Substitutions in an antibody Fv directed at a YcfA-like protein

Target, a YcfA-like protein from Actinomycetes: MGVNYPSMKSSDLLHILAHLGYIEDRRVGSHRRLKANGRPDLTFAFHDGQTVPPGLVRKILAKDVGLSEVEIREILK

Starting Fv, with heavy chain (HC) and light chain (LC) each numbered sequentially: VH: QVQLQESGPGLVAPSQSLSITCTVSGFSLTDYNVNWVRQPPGKGLEWLGMIGTDDNASYNSALKSRLSISKDNSKSQVFLKMNSLHTDDTARYYCARENADALDYWGQGTTLTVSS VL: DIVLTQSPASLSASVGETVTITCRASGNIYDKLAWYQQKQGKSPQLLVYYADLLADGVPSRFSGSGSGTQYSLKINSLQPEDFGSYYCQHGYTDPSTFGGGTKLEIK

All structures and binding outcomes here are predictions from models of the complex, not measurements.

(1) The first candidate combines HC D54G, LC K32D and LC L53F, and is predicted to bind far more weakly than the starting Fv, which serves as the reference until a candidate outranks it. In the reference, HC D54 in CDR-H2 grazes target R27 and G29, LC K32 in CDR-L1 hydrogen-bonds to the backbone of target T43, and LC L53 in CDR-L2 rests against a target helix at G55, L56 and K59. The candidate cannot be placed reliably on the target. Charge reversal at LC 32 and added bulk at LC 53 are both plausible causes, but the three effects cannot be separated.

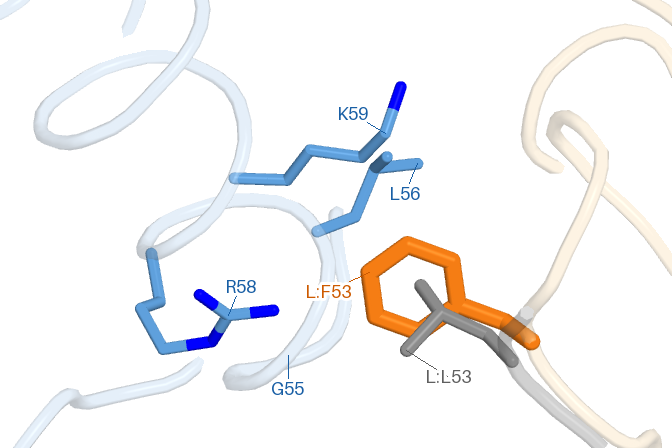
LC L53F, with the old side chain in gray, the new one in orange, and target G55, L56, R58 and K59 in blue. Each close-up shows one of several predicted models, with close polar atoms joined by dashes; the description keeps to bonds found in a majority of the models.

(2) HC G52Y, in CDR-H2, greatly reduces predicted binding. The glycine makes only marginal contact with S30 in a target loop, and the tyrosine variant has no well-defined binding mode. A large aromatic ring probably lacks room between CDR-H2 and this loop, or distorts a backbone that relies on the flexibility of glycine.

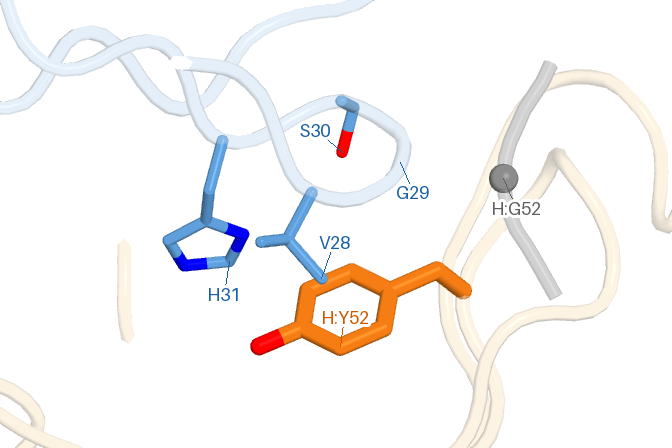
HC G52Y beside target V28, G29, S30 and H31.

(3) HC N99D, in CDR-H3, is strongly disfavored by the calculation. The asparagine only brushes target Q50, and with aspartate the position of the Fv becomes uncertain. Because the two side chains are nearly the same shape, the likely cause is the new negative charge, which is costly to withdraw from water without a compensating partner.

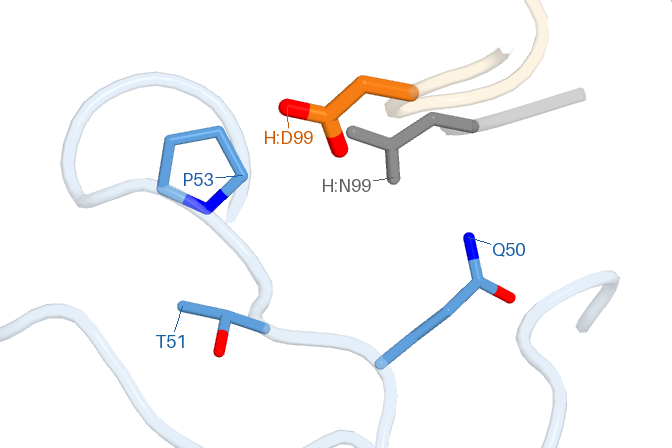
HC N99D with target Q50, T51 and P53.

(4) With the framework substitution LC Y49N, the candidate ranks lower than the reference. The tyrosine lies just within reach of target P53, and no dependable complex emerges for the asparagine variant. So slight a contact explains little, although the ring may help support the neighboring binding loops.

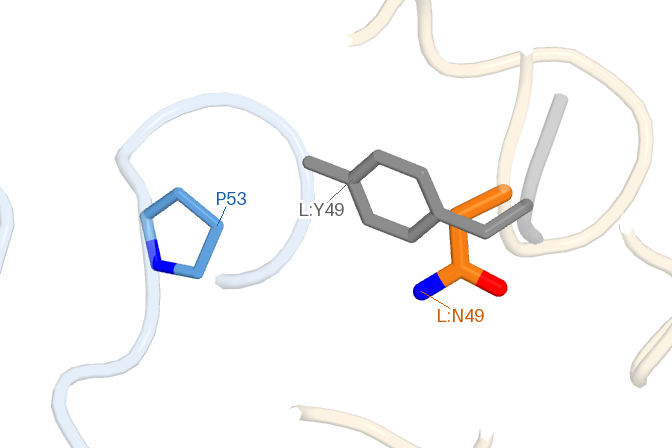
LC Y49N near target P53.

(5) LC D52W, in CDR-L2, is predicted to destabilize the complex severely. The aspartate forms a salt bridge with K59 on the target helix, whereas the tryptophan variant finds no convincing fit. Tryptophan cannot pair with the lysine's charge in the same way, and its bulk may add to the penalty.

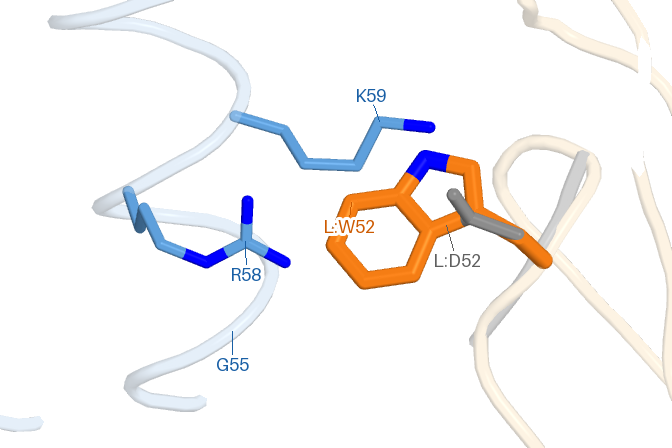
LC D52W, laid onto the pose of the reference, with target G55, R58 and K59.

(6) Predicted binding is also sharply reduced by LC Y50R, in CDR-L2. The tyrosine lies against target L56 and K59, makes a backbone hydrogen bond with that lysine, and hydrogen-bonds to target D64. The arginine variant is modeled too uncertainly to assign contacts. Although arginine could in principle pair with target D64, it gives up the aromatic surface and brings positive charge toward target K59, either of which could account for the loss.

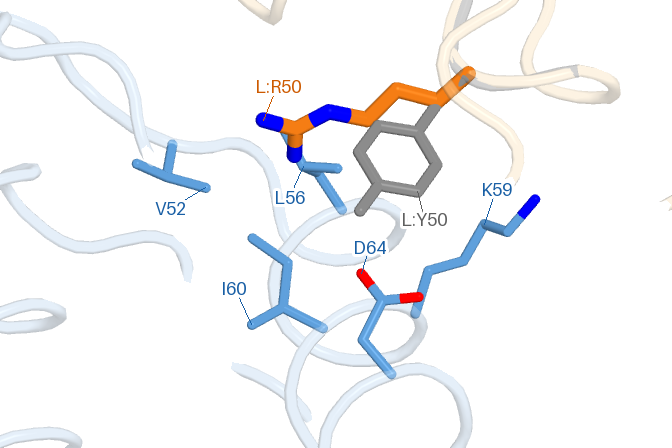
LC Y50R, superimposed on the reference pose, with target V52, L56, K59, I60 and D64.

(7) A candidate carrying LC D31T, Y92L and D94E ranks far lower than the reference, which is still the starting Fv. LC D31 in CDR-L1 forms salt bridges with target K59 and K63. In CDR-L3, LC Y92 lightly contacts target H31, R33 and T43, and LC D94 skims the target from V28 to H31. No reliable pose is obtained for the candidate. Removal of the salt bridges is the most evident liability, but the CDR-L3 substitutions may contribute.

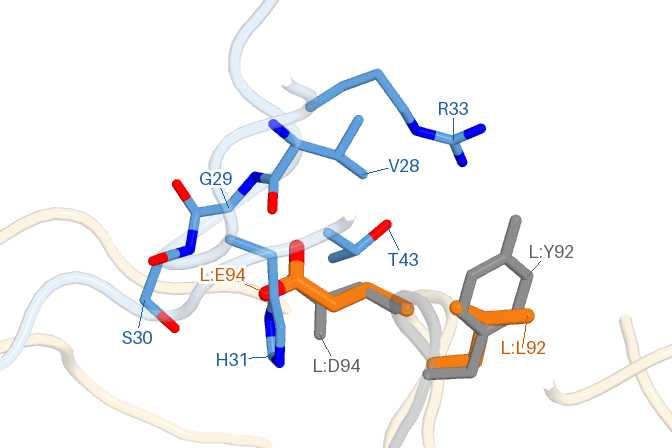
LC D94E and Y92L, laid onto the reference pose, with target V28 to H31, R33 and T43.

(8) HC N99L, in CDR-H3, is predicted to bind more tightly and becomes the reference. Where asparagine only brushes target Q50, leucine settles against target P53. Contacts also appear elsewhere: HC T53 hydrogen-bonds to target H47, LC Y49 meets target L56, and LC D94 hydrogen-bonds to the backbone of target S30. Taken with the aspartate in candidate 3, this suggests that the site near the proline ring suits a nonpolar side chain, which may also help seat the rest of the Fv.

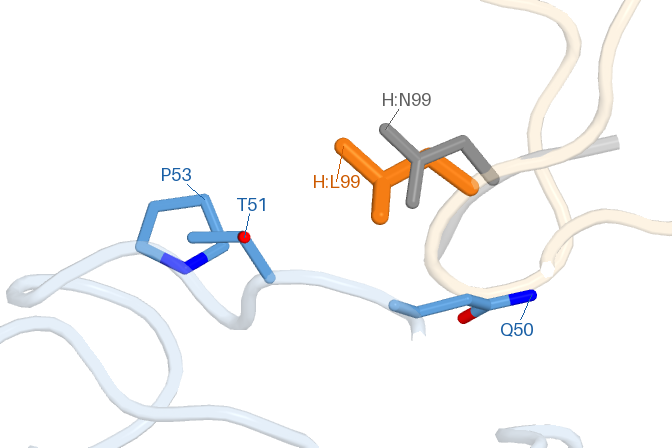
HC N99L with target Q50, T51 and P53.

(9) At the adjacent CDR-H3 position, HC A100W improves predicted binding and is carried forward with HC L99 in the new reference. The alanine contacts target F46, while the tryptophan instead spreads across target H47, Q50, V52, P53 and L56. Packing is lost between HC D31 and target G49, and between LC Y49 and target L56. The broad indole ring appears to outweigh these losses by covering a partly hydrophobic surface where a target loop leads into the helix.

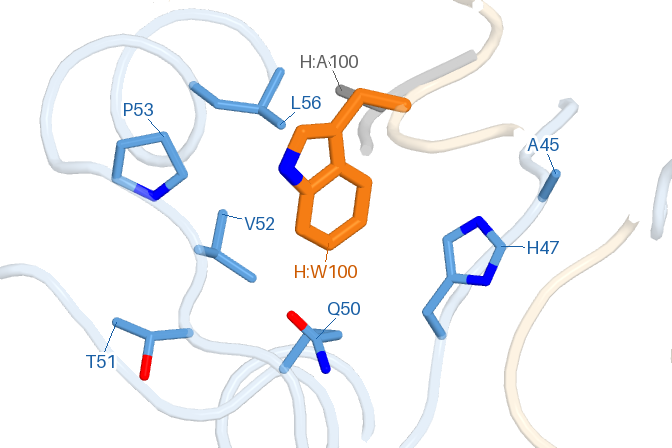
HC A100W with target A45, H47, Q50 to P53 and L56.

(10) The framework substitution LC Y49K is predicted to bind much more weakly than the reference. The tyrosine has only glancing contacts with target P53 and L56, and the lysine has no persistent contact at all. Elsewhere, LC Y92 gains packing against target T43, but LC D31 comes close to the like-charged target D64. That repulsion may contribute. Since asparagine is also disfavored here, the tyrosine may matter more for shaping the binding surface than for touching the target.

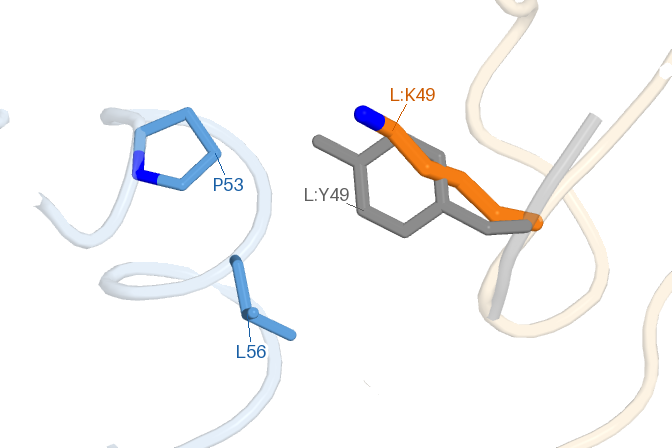
LC Y49K near target P53 and L56.

(11) Together, HC Y32R, LC D52S and LC Y92T reduce predicted binding. At HC 32 in CDR-H1, arginine keeps a hydrogen bond to target Q50 but lacks the tyrosine's packing against it. At LC 52, the salt bridge to target K59 gives way to a hydrogen bond from neutral serine. At LC 92, threonine still grazes target H31 but no longer reaches target T43. A new hydrogen bond from HC E98 to target H31 apparently fails to compensate, and no single substitution can be held responsible.

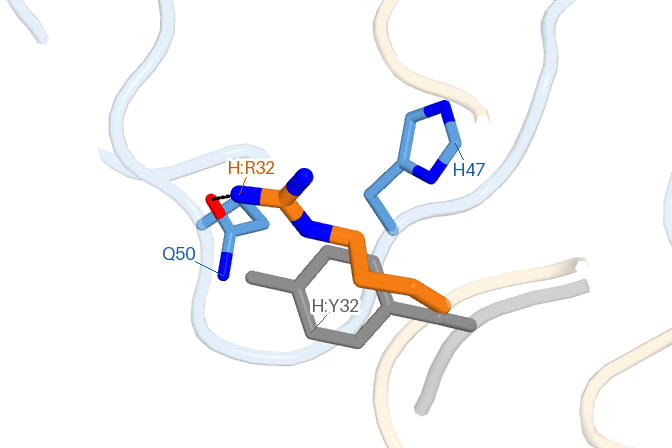
HC Y32R with target H47 and Q50.

(12) LC D31G, in CDR-L1, is disfavored by the calculation. The aspartate lies against target K59 and forms salt bridges with target K59 and K63, whereas glycine maintains no contact with the target. Unlike candidate 7, this candidate isolates the position, and it supports a role for negative charge facing these lysines. Added loop flexibility from glycine could also play a part.

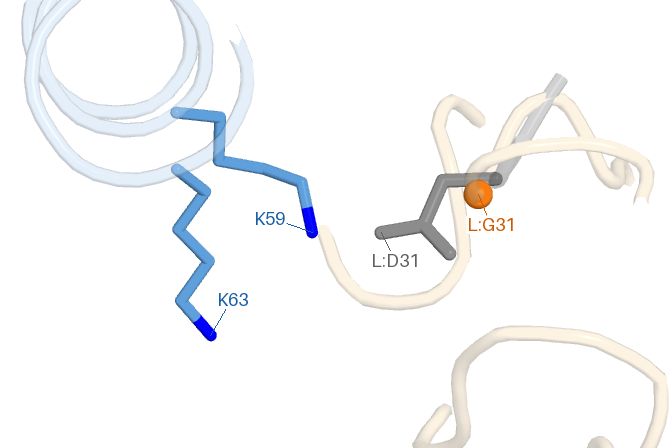
LC D31G with target K59 and K63.

(13) HC D31H, in CDR-H1, leaves predicted binding essentially unchanged, and the reference is retained. Aspartate and histidine both hydrogen-bond to target H47 through the backbone. An interaction made by the main chain can survive a change of side chain, which probably explains the tolerance.

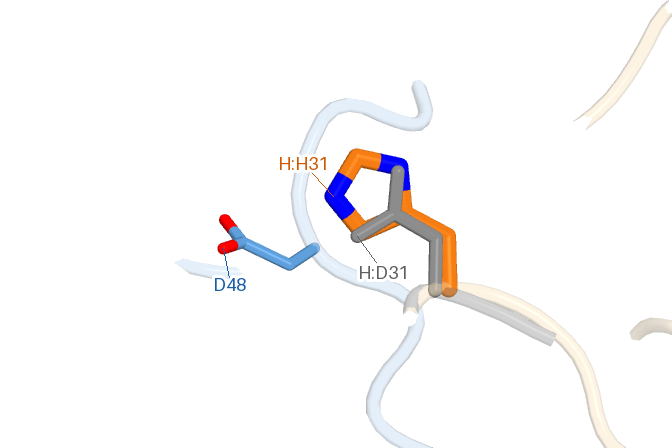
HC D31H near target D48.

(14) The combination of HC D31S, G52D and W100M is predicted to destabilize the complex. HC 31 exchanges its backbone hydrogen bond to target H47 for one to target Q50, and gains packing against target G49. HC 52, without a lasting contact as glycine, just reaches target S30 as aspartate. At HC 100, methionine contacts target F46 and L56 but gives up the tryptophan's coverage of target H47, Q50, V52 and P53. LC Y92 gains a backbone hydrogen bond to target H31 and packing against target T43. Loss of the indole is a plausible cause, given candidate 9, although replacing HC G52 may also carry a cost.

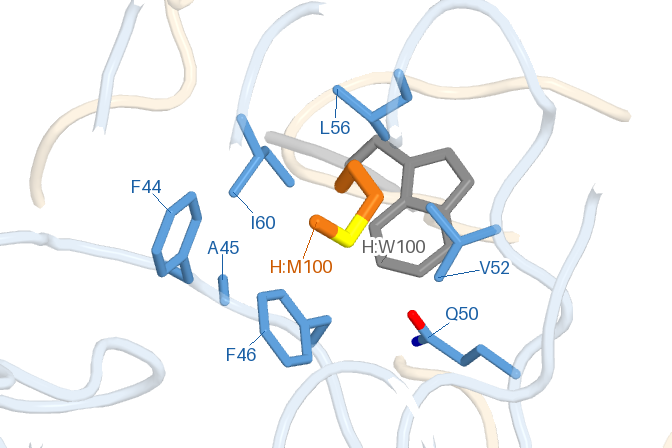
HC W100M with target F44, A45, F46, Q50, V52, L56 and I60.

(15) The combination of HC D31S, N33D and N56D is predicted to bind far more tightly, and this candidate becomes the reference. HC S31 preserves the backbone hydrogen bond to target H47. At HC 33 in CDR-H1, asparagine only grazes target S30 and H47, whereas aspartate fits against target G29 and S30 and hydrogen-bonds to both the backbone and side chain of that serine. HC 56 in CDR-H2, previously without a persistent contact, now lightly touches target R27 and V28, and HC E98 gains a hydrogen bond to target H31. The contacts point to HC D33, whose carboxylate is well suited to accept hydrogen bonds from a backbone amide and a hydroxyl. However, HC D56 may add attraction to target R27, and none of the three substitutions is tested alone.

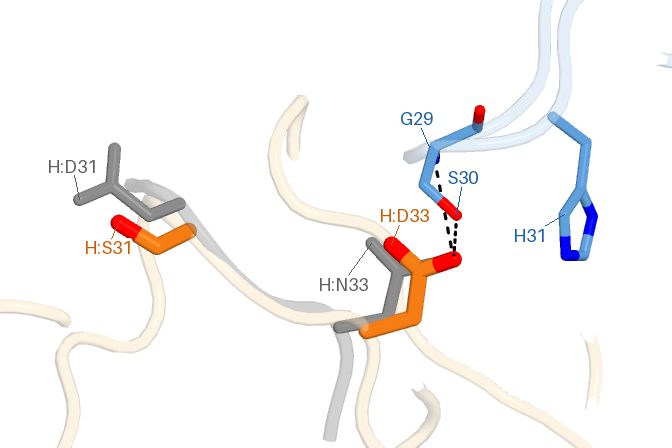
HC N33D and D31S with target G29, S30 and H31.

Candidate 15 is the best design overall, ranking far higher than the starting Fv, and its interface is modeled with confidence. It carries HC D31S, N33D, N56D, N99L and A100W, with the LC unaltered.

Final Fv: VH: QVQLQESGPGLVAPSQSLSITCTVSGFSLTSYDVNWVRQPPGKGLEWLGMIGTDDDASYNSALKSRLSISKDNSKSQVFLKMNSLHTDDTARYYCARELWDALDYWGQGTTLTVSS VL: DIVLTQSPASLSASVGETVTITCRASGNIYDKLAWYQQKQGKSPQLLVYYADLLADGVPSRFSGSGSGTQYSLKINSLQPEDFGSYYCQHGYTDPSTFGGGTKLEIK

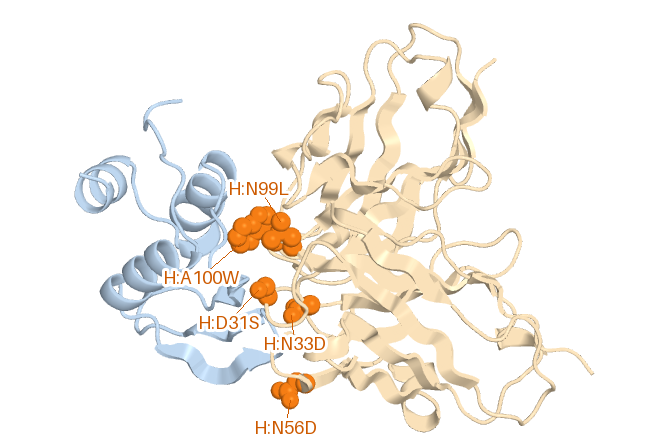
The whole final complex, with the target in pale blue, the Fv in pale orange, and the side chains that differ from the start as orange spheres.

The predictions favor a binder that matches three regions of this target. At the helix bearing target K59 and K63, they favor acidic side chains at LC 31 and LC 52, together with a tyrosine at LC 50 that both packs and hydrogen-bonds to target D64. LC L53 adds nonpolar contact there. Along the target stretch from H47 to L56, they favor hydrophobic CDR-H3 residues: leucine at HC 99, which contacts target H47 in the final model, and a broad tryptophan at HC 100, with HC Y32 engaging target Q50 alongside. Around target G29, S30 and H31, the best design presents hydrogen-bond acceptors in HC D33, D54 and E98, while LC K32 and Y92 hydrogen-bond to the target strands at T43 and R33, respectively. The individual contributions of these polar residues are not established.

The calculation tolerates a change of side chain at HC 31, where the contact is through the backbone. It disfavors removing the acids that face the target lysines, replacing LC Y50 with arginine, placing negative charge at HC 99, adding bulk at HC 52, and exchanging the framework residue LC Y49 for a small polar or basic side chain, even though that tyrosine makes little direct contact.